The target was a dynein light chain from Alveolata, and the binder was a nanobody (VHH) of 123 residues.

Target sequence: MGESSTSREFQLPAVVAKGVDMSRERAAFAVEAAKKGYIALLKNDLKYWQEAAQMLKEEFDASFGGSWHVIVGQHFGAYVTHEAKQMIYIAIGPVHFLIYRHG

Starting nanobody sequence: QVQLVETGGGLVQPGGSLRLSCTASGFKFDLASMNWVRQAPGKGLEWLSRILPLIGSTKYADSVKGRFTISRDNAKNTLYLQMNSLQPDDTAVYFCARQGLGGPPGIGGLDSWGQGTQVTVSS

Structure prediction before any mutation:
Amino acid sequence: MGESSTSREFQLPAVVAKGVDMSRERAAFAVEAAKKGYIALLKNDLKYWQEAAQMLKEEFDASFGGSWHVIVGQHFGAYVTHEAKQMIYIAIGPVHFLIYRHG
Amino acid sequence: QVQLVETGGGLVQPGGSLRLSCTASGFKFDLASMNWVRQAPGKGLEWLSRILPLIGSTKYADSVKGRFTISRDNAKNTLYLQMNSLQPDDTAVYFCARQGLGGPPGIGGLDSWGQGTQVTVSS
Repeated sequence: MGESSTSREFQLPAVVAKGVDMSRERAAFAVEAAKKGYIALLKNDLKYWQEAAQMLKEEFDASFGGSWHVIVGQHFGAYVTHEAKQMIYIAIGPVHFLIYRHG
Repeated sequence: QVQLVETGGGLVQPGGSLRLSCTASGFKFDLASMNWVRQAPGKGLEWLSRILPLIGSTKYADSVKGRFTISRDNAKNTLYLQMNSLQPDDTAVYFCARQGLGGPPGIGGLDSWGQGTQVTVSS
């Protein structure tokens, strides 16, 4: 099942947007990137949370410009300054993704 | 063992088009940031383009923007470079290269290279 699942729909935990200050189009991009990062972590293709964070940051910087910041983990508190309409907070199962632009 | 093999080079006339392919093995291609770099005769390395793995966001050097298109097919472990409006200045050996995970952007962060494919644009 695992090896052949690249051509099949992979069942993810519910994706919950816990906080959204972002356009619909950018939020969809964020959810897609977070899902792919989550899958890579689940498969142990990435060893560290910061690897997923770096990959997401690179996609956001490349697609939208500015300086994006990404925090990935299971248990963290965060209070950040962000540009208006440039922040999203996503949970996929136990894994949380905070993505925002500032600077 | 990481391997990158470029194909599709050759001789073209000015104004022509050519598509390069790079077949990858020995690593998780669908998680790798992939790049094209060229080296003209007697010149240094010139970074051309990069494509990111998760969404496929792209970036191009000004010298090729609008003429070259990078793409990838993760199912085939293959990276592509579509080159249009070729000119004699585009004559070079073209390399595909993998960005090391966690490495710096640009040429210094490229940890695996193919042997290159020759593109010659005759004036």

Residues were numbered sequentially along each chain, not by an antibody scheme. The site on the target was mostly helical, with residues from F29 to A40 and from Q50 to S63, plus loop residues D45, L46 and Y48. It mixed nonpolar side chains, such as F29 and M55, with charged ones, including E32, K36, E58 and E59. The starting nanobody met it with K28 and L31 in CDR1, much of the stretch from L52 to S57 in CDR2, and L101 in CDR3.

All structures and binding changes were computed predictions, not laboratory measurements. Each round began from the best design so far and was judged against it.

## Round 1: positions 53 and 55

The mutations P53->H and I55->R altered CDR2, where the proline had rested on target M55 and the isoleucine on target F29, E32, A33 and E59. Predicted binding was much weaker. The histidine hydrogen-bonded to target K36, while the arginine formed a salt bridge with target E32 but did not pack against A33 or E59. The new polar contacts probably could not repay the lost packing, although neither mutation was tested alone.

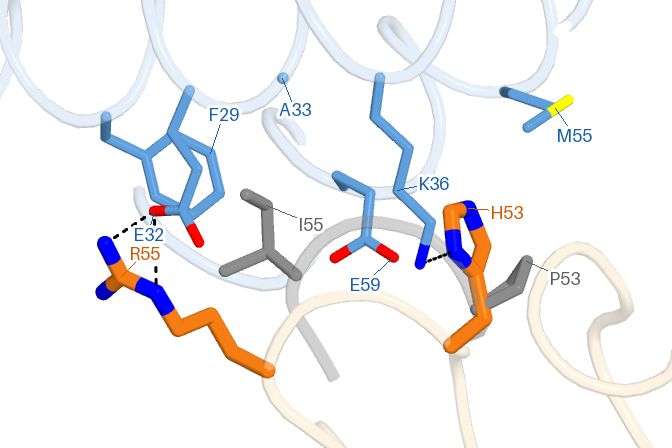
P53->H and I55->R, with old side chains in gray, new ones in orange, and target residues including F29, E32, K36 and M55 in blue. In every panel, a dashed line is a polar contact in that particular model; the discussion ignores those that don't recur across predictions.

## Round 2: position 31

L31->G removed a CDR1 side chain that had lain against target A40, D45 and M55. The predicted effect was negative. Glycine only grazed the surface, and binder K28 lost its salt bridge to target D45, which now had the like-charged binder D30 nearby. The leucine appeared both to cover this patch and to position its neighbours.

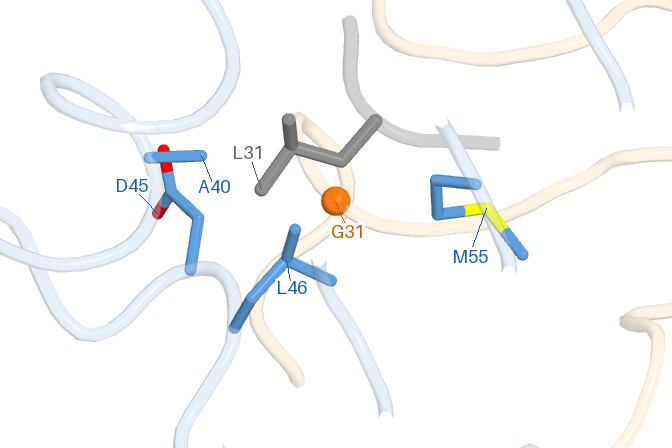
L31->G beside target A40, D45, L46 and M55.

## Round 3: positions 55, 56 and 102

I55->N, G56->H and G102->M were made together. The isoleucine had covered the target patch around F29 and A33, while the glycines had brushed target E59 and Q54, respectively. A large predicted loss followed, and the nanobody could not be placed reliably. Putting a polar amide on that patch was a plausible cause, but so was losing glycine's backbone flexibility.

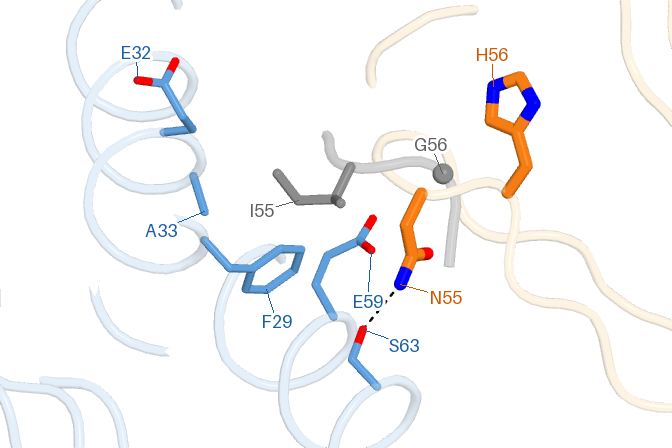
I55->N and G56->H near target F29, E32, A33, E59 and S63.

## Round 4: positions 52 and 55

L52->N replaced a leucine lying against target E58 and E59, and I55->R again replaced the isoleucine beside target F29. The modelled interaction became far weaker. No dependable binding geometry emerged, perhaps because CDR2 had given up two hydrophobic side chains at once.

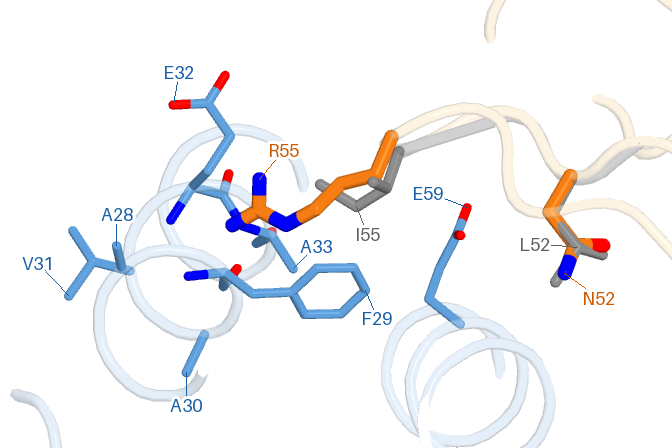
L52->N and I55->R, overlaid on the earlier design's pose, with target F29, E32, A33 and E59.

## Round 5: positions 53, 55 and 102

This round combined P53->A, I55->F and G102->L. The old residues had, respectively, contacted target M55, covered the target's F29 patch and skimmed target Q54. Predicted binding was stronger, and all three mutations were carried forward.

The phenylalanine kept the isoleucine's contacts and also reached target K36. The leucine packed against target Y48, Q50 and E51 and made a backbone hydrogen bond to Q54, whereas the alanine made little contact. Broader packing probably outweighed the loss of backbone hydrogen bonds at binder L54 and S57, but no single mutation could be credited.

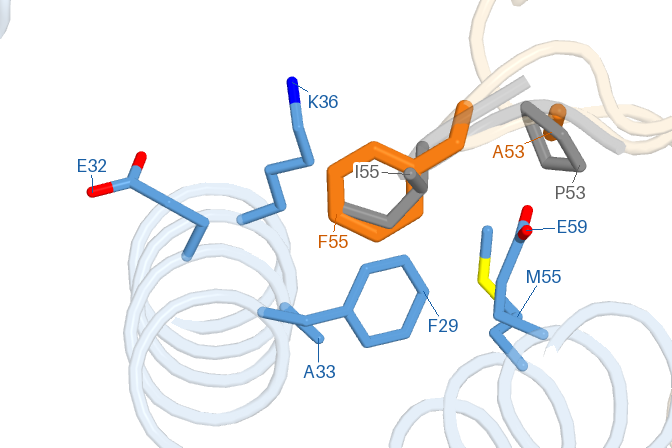
P53->A and I55->F with target F29, E32, A33, K36, M55 and E59.

## Round 6: positions 31 and 57

L31->R changed the leucine on target A40, D45 and M55, and S57->N changed a serine hydrogen-bonded to target E59. The predicted effect was strongly negative. The arrangement of the complex was too uncertain to read contacts from. Despite the nearby acidic target D45, arginine may have been a poor match for the nonpolar part of this patch.

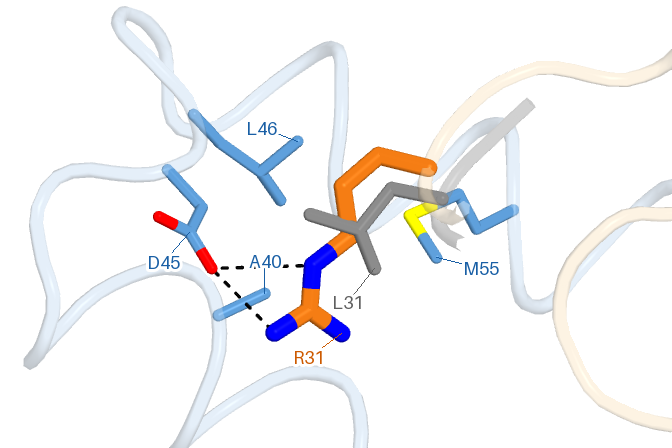
L31->R near target A40, D45, L46 and M55.

## Round 7: positions 54, 55 and 102

The mutations were L54->W, F55->R and L102->S. Binder L54 had sat against target K36, M55 and E59, binder F55 on the target's F29 patch, and binder L102 against target Y48, Q50 and E51. The result was a large predicted loss, with no trustworthy placement of the nanobody. Removing two hydrophobic contacts could have been enough, so the fit of tryptophan remained unknown.

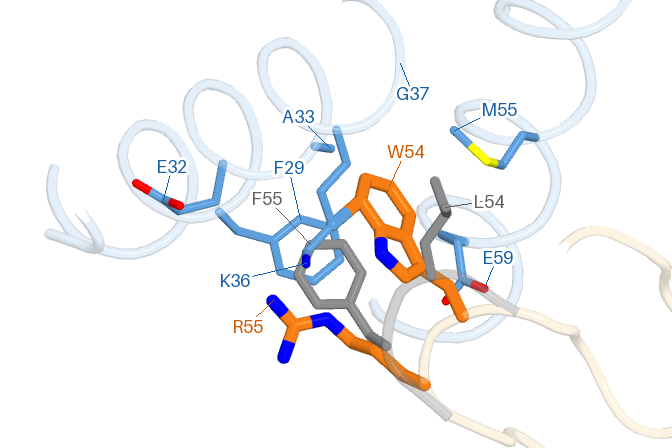
L54->W and F55->R among target F29, E32, K36, G37, M55 and E59.

## Round 8: positions 54 and 102

L54->K and L102->F replaced the leucines next to target K36 and Y48, respectively. Predicted binding became far weaker, and the model did not settle on a binding mode. A lysine beside target K36 might have been repelled and costly to bury, although the larger ring in CDR3 could also have contributed.

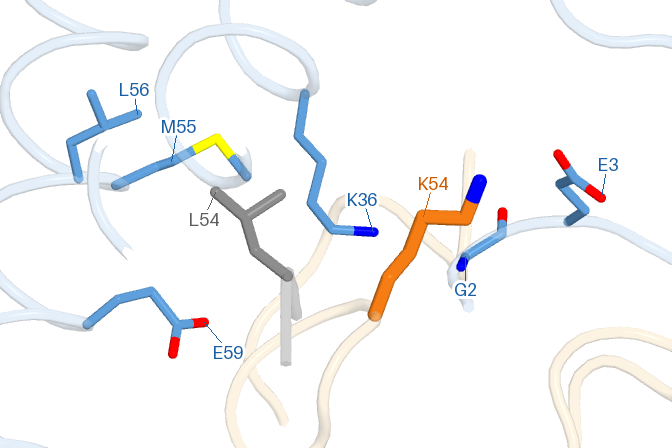
L54->K, superimposed on the earlier design's pose, with target K36, M55, L56 and E59.

## Round 9: position 31

L31->N exchanged the leucine on target A40, D45 and M55 for a polar residue of similar size. The modelled interaction weakened sharply. Asparagine stayed near the same residues but made only glancing contact. Together with the glycine result, this suggested that the position needed nonpolar bulk.

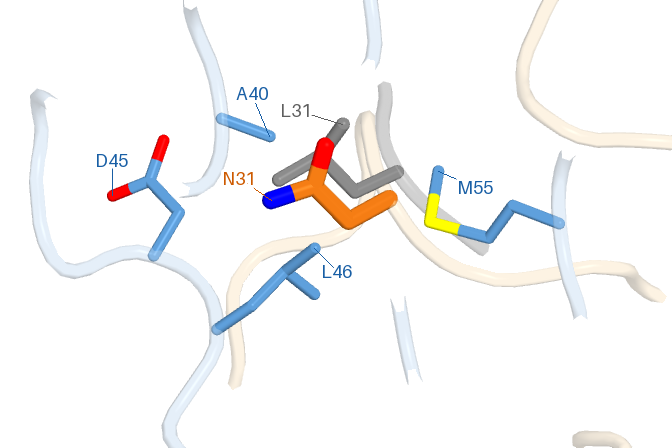
L31->N facing target A40, D45, L46 and M55.

## Round 10: positions 55 and 56

F55->K and G56->D put opposite charges in place of the ring on the target's F29 patch and the glycine near target E59. The predicted effect was strongly negative, and the new contacts could not be assigned. As with earlier polar replacements at binder position 55, lost hydrophobic packing was a likely factor. The aspartate may also have been repelled by target E59.

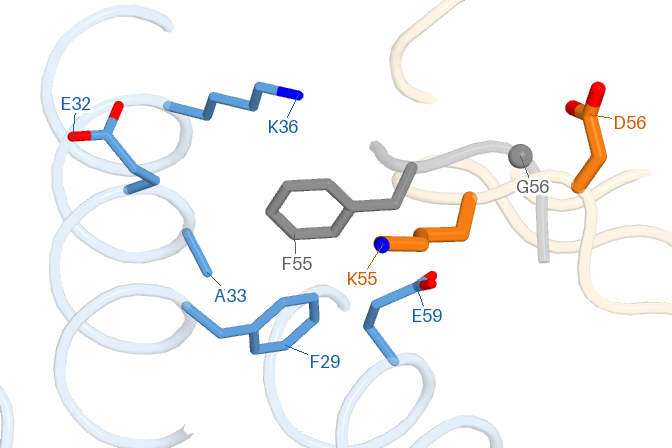
F55->K and G56->D near target F29, E32, A33, K36 and E59.

## Round 11: position 54

L54->F enlarged the residue that lay against target K36, M55 and E59. This produced a predicted gain, and the variant became the best design so far. The ring preserved those contacts and added target G37 and L56, and the backbone hydrogen bond to target E59 remained. Filling the space between the helices more completely seemed to outweigh the loss of binder S57's hydrogen bond to target E59.

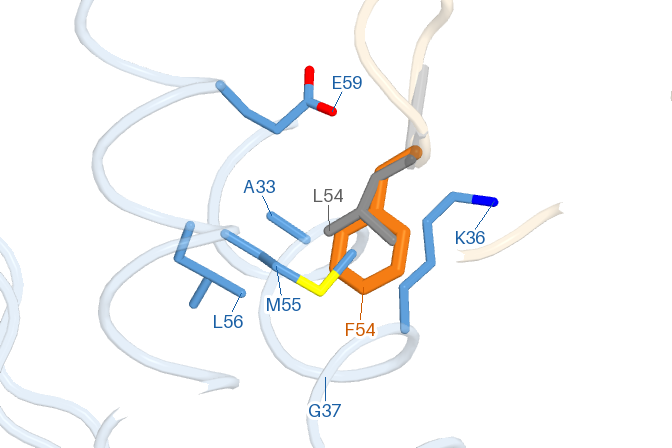
L54->F among target A33, K36, G37, M55, L56 and E59.

## Round 12: position 58

T58->K altered a CDR2 residue with no consistent contact with the target. Predicted binding was essentially unchanged, and the mutation was not kept. The lysine found no lasting partner either, although binder L102 lost its contact with target Y48. Positive charge apparently offered little where it did not reach an acidic residue.

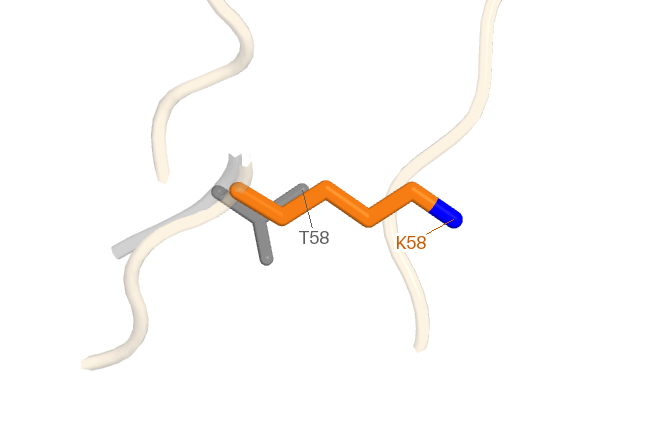
T58->K, with no target residue close enough to be drawn.

## Round 13: positions 50 and 52

R50->F and L52->H replaced an arginine that scarcely reached target A62 and the leucine on target E58 and E59. The modelled interaction became much weaker. With the nanobody's position uncertain, contacts could not explain the loss or show which mutation caused it.

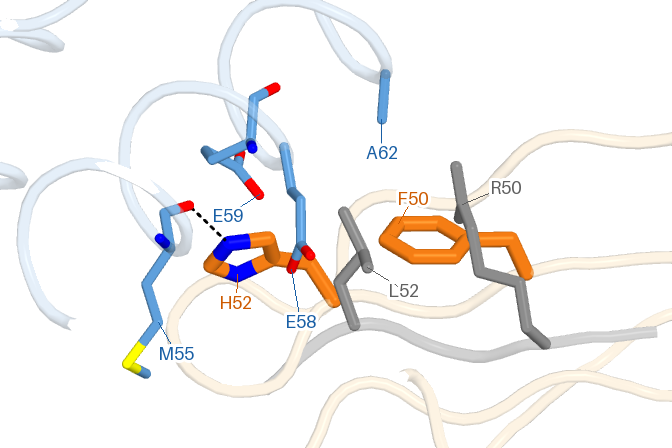
R50->F and L52->H near target M55, E58, E59 and A62.

## Round 14: positions 99 and 100

Q99->R and G100->K added two positive charges to CDR3. The glutamine had lacked a stable target contact, and the glycine had lightly touched target Q54. The predicted effect was positive, and both mutations were retained. The arginine formed a salt bridge with target E58, while the lysine only brushed target Q54. The salt bridge was the likeliest explanation, but it was not isolated from any longer-range attraction between the lysine and this acidic site.

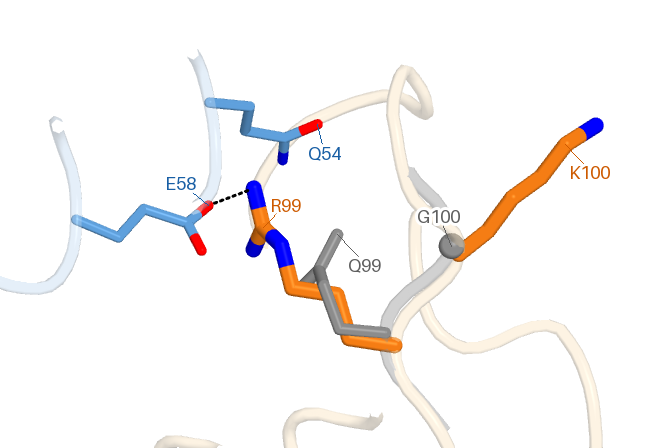
Q99->R and G100->K with target Q54 and E58.

## Round 15: position 54

F54->D put a short acidic side chain where the ring had contacted target K36, G37, M55, L56 and E59. The predicted loss was large, and no reliable complex was obtained. Aspartate presumably left the space underfilled and brought negative charge close to target E59, costs that the nearby target K36 did not offset.

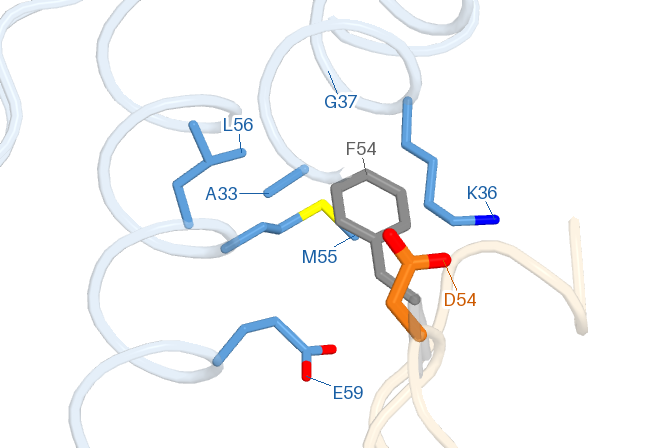
F54->D, overlaid on the earlier design's pose, with target K36, G37, M55, L56 and E59.

## Round 16: positions 55 and 102

F55->E and L102->Q replaced the nonpolar side chains on the target patches around F29 and Y48. Predicted binding was far weaker, and the nanobody's orientation was poorly defined. Both patches probably lost hydrophobic cover, and the glutamate would have faced like charges at target E32 and E59.

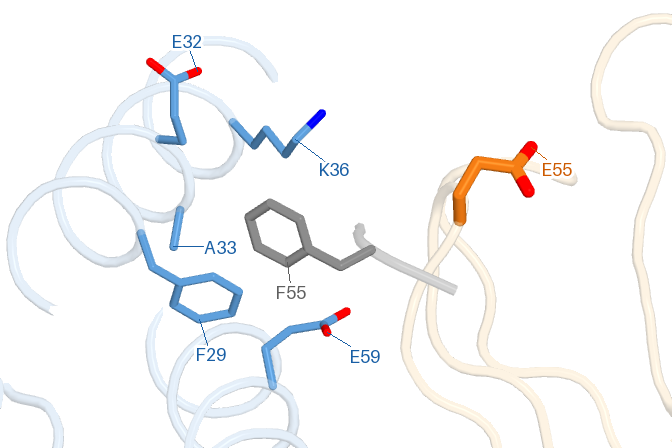
F55->E, placed on the earlier design's pose, with target F29, E32, A33, K36 and E59.

## Round 17: position 52

L52->H, this time alone, replaced the leucine against target E58 and E59. The modelled interaction got weaker. Histidine kept both contacts, and binder A53 and S57 gained hydrogen bonds to target E59, but binder L31 no longer packed against target A40 and M55. Accommodating the ring may have shifted the nanobody at the expense of CDR1.

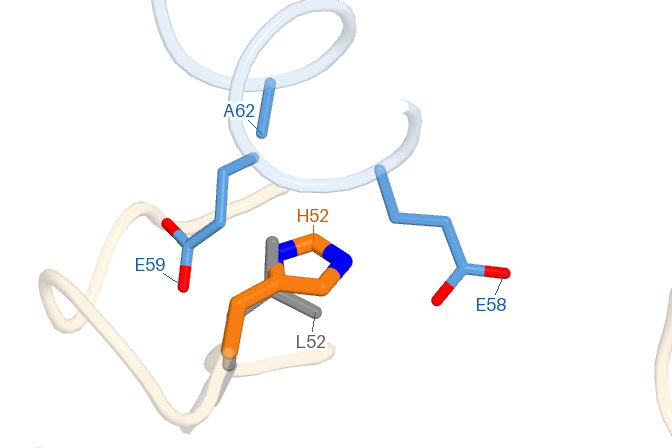
L52->H beside target E58, E59 and A62.

## The final design and what the predictions favored

The best design overall came from round 14 and carried P53->A, L54->F, I55->F, Q99->R, G100->K and G102->L. Its predicted binding was much stronger than that of the starting nanobody, and its interface was modelled with confidence.

Final nanobody sequence: QVQLVETGGGLVQPGGSLRLSCTASGFKFDLASMNWVRQAPGKGLEWLSRILAFFGSTKYADSVKGRFTISRDNAKNTLYLQMNSLQPDDTAVYFCARRKLLGPPGIGGLDSWGQGTQVTVSS

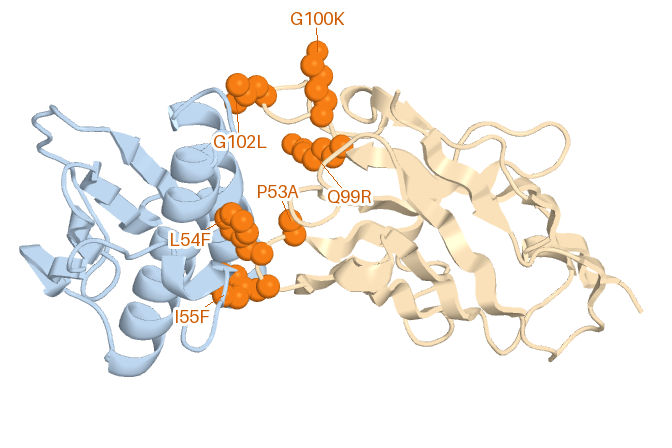
The whole final complex, with the target in pale blue, the binder in pale orange and the side chains that differ from the start as orange spheres.

Although the site was rich in acidic residues, the predictions mainly favored hydrophobic side chains, which can pack against the carbon portions of glutamate and lysine as well as nonpolar residues. At the centre they favored phenylalanine at binder positions 54 and 55, covering the target around M55 and F29, each with a backbone hydrogen bond to target E59. Around these, binder leucines 31, 52, 101 and 102 extended the packing, and binder R99 paired with target E58. Only the gain at binder position 54 was isolated by a single mutation, and position 101 was never varied.

The predictions disfavored glycine or polar residues at binder position 31, histidine at 52 and charged residues at 54. Every variant with a charged or polar residue at 55 also showed a large predicted loss, though always alongside other mutations. Overall, they favored adding complementary charge from positions that had made little contact, while avoiding trades of existing hydrophobic packing for new hydrogen bonds or salt bridges.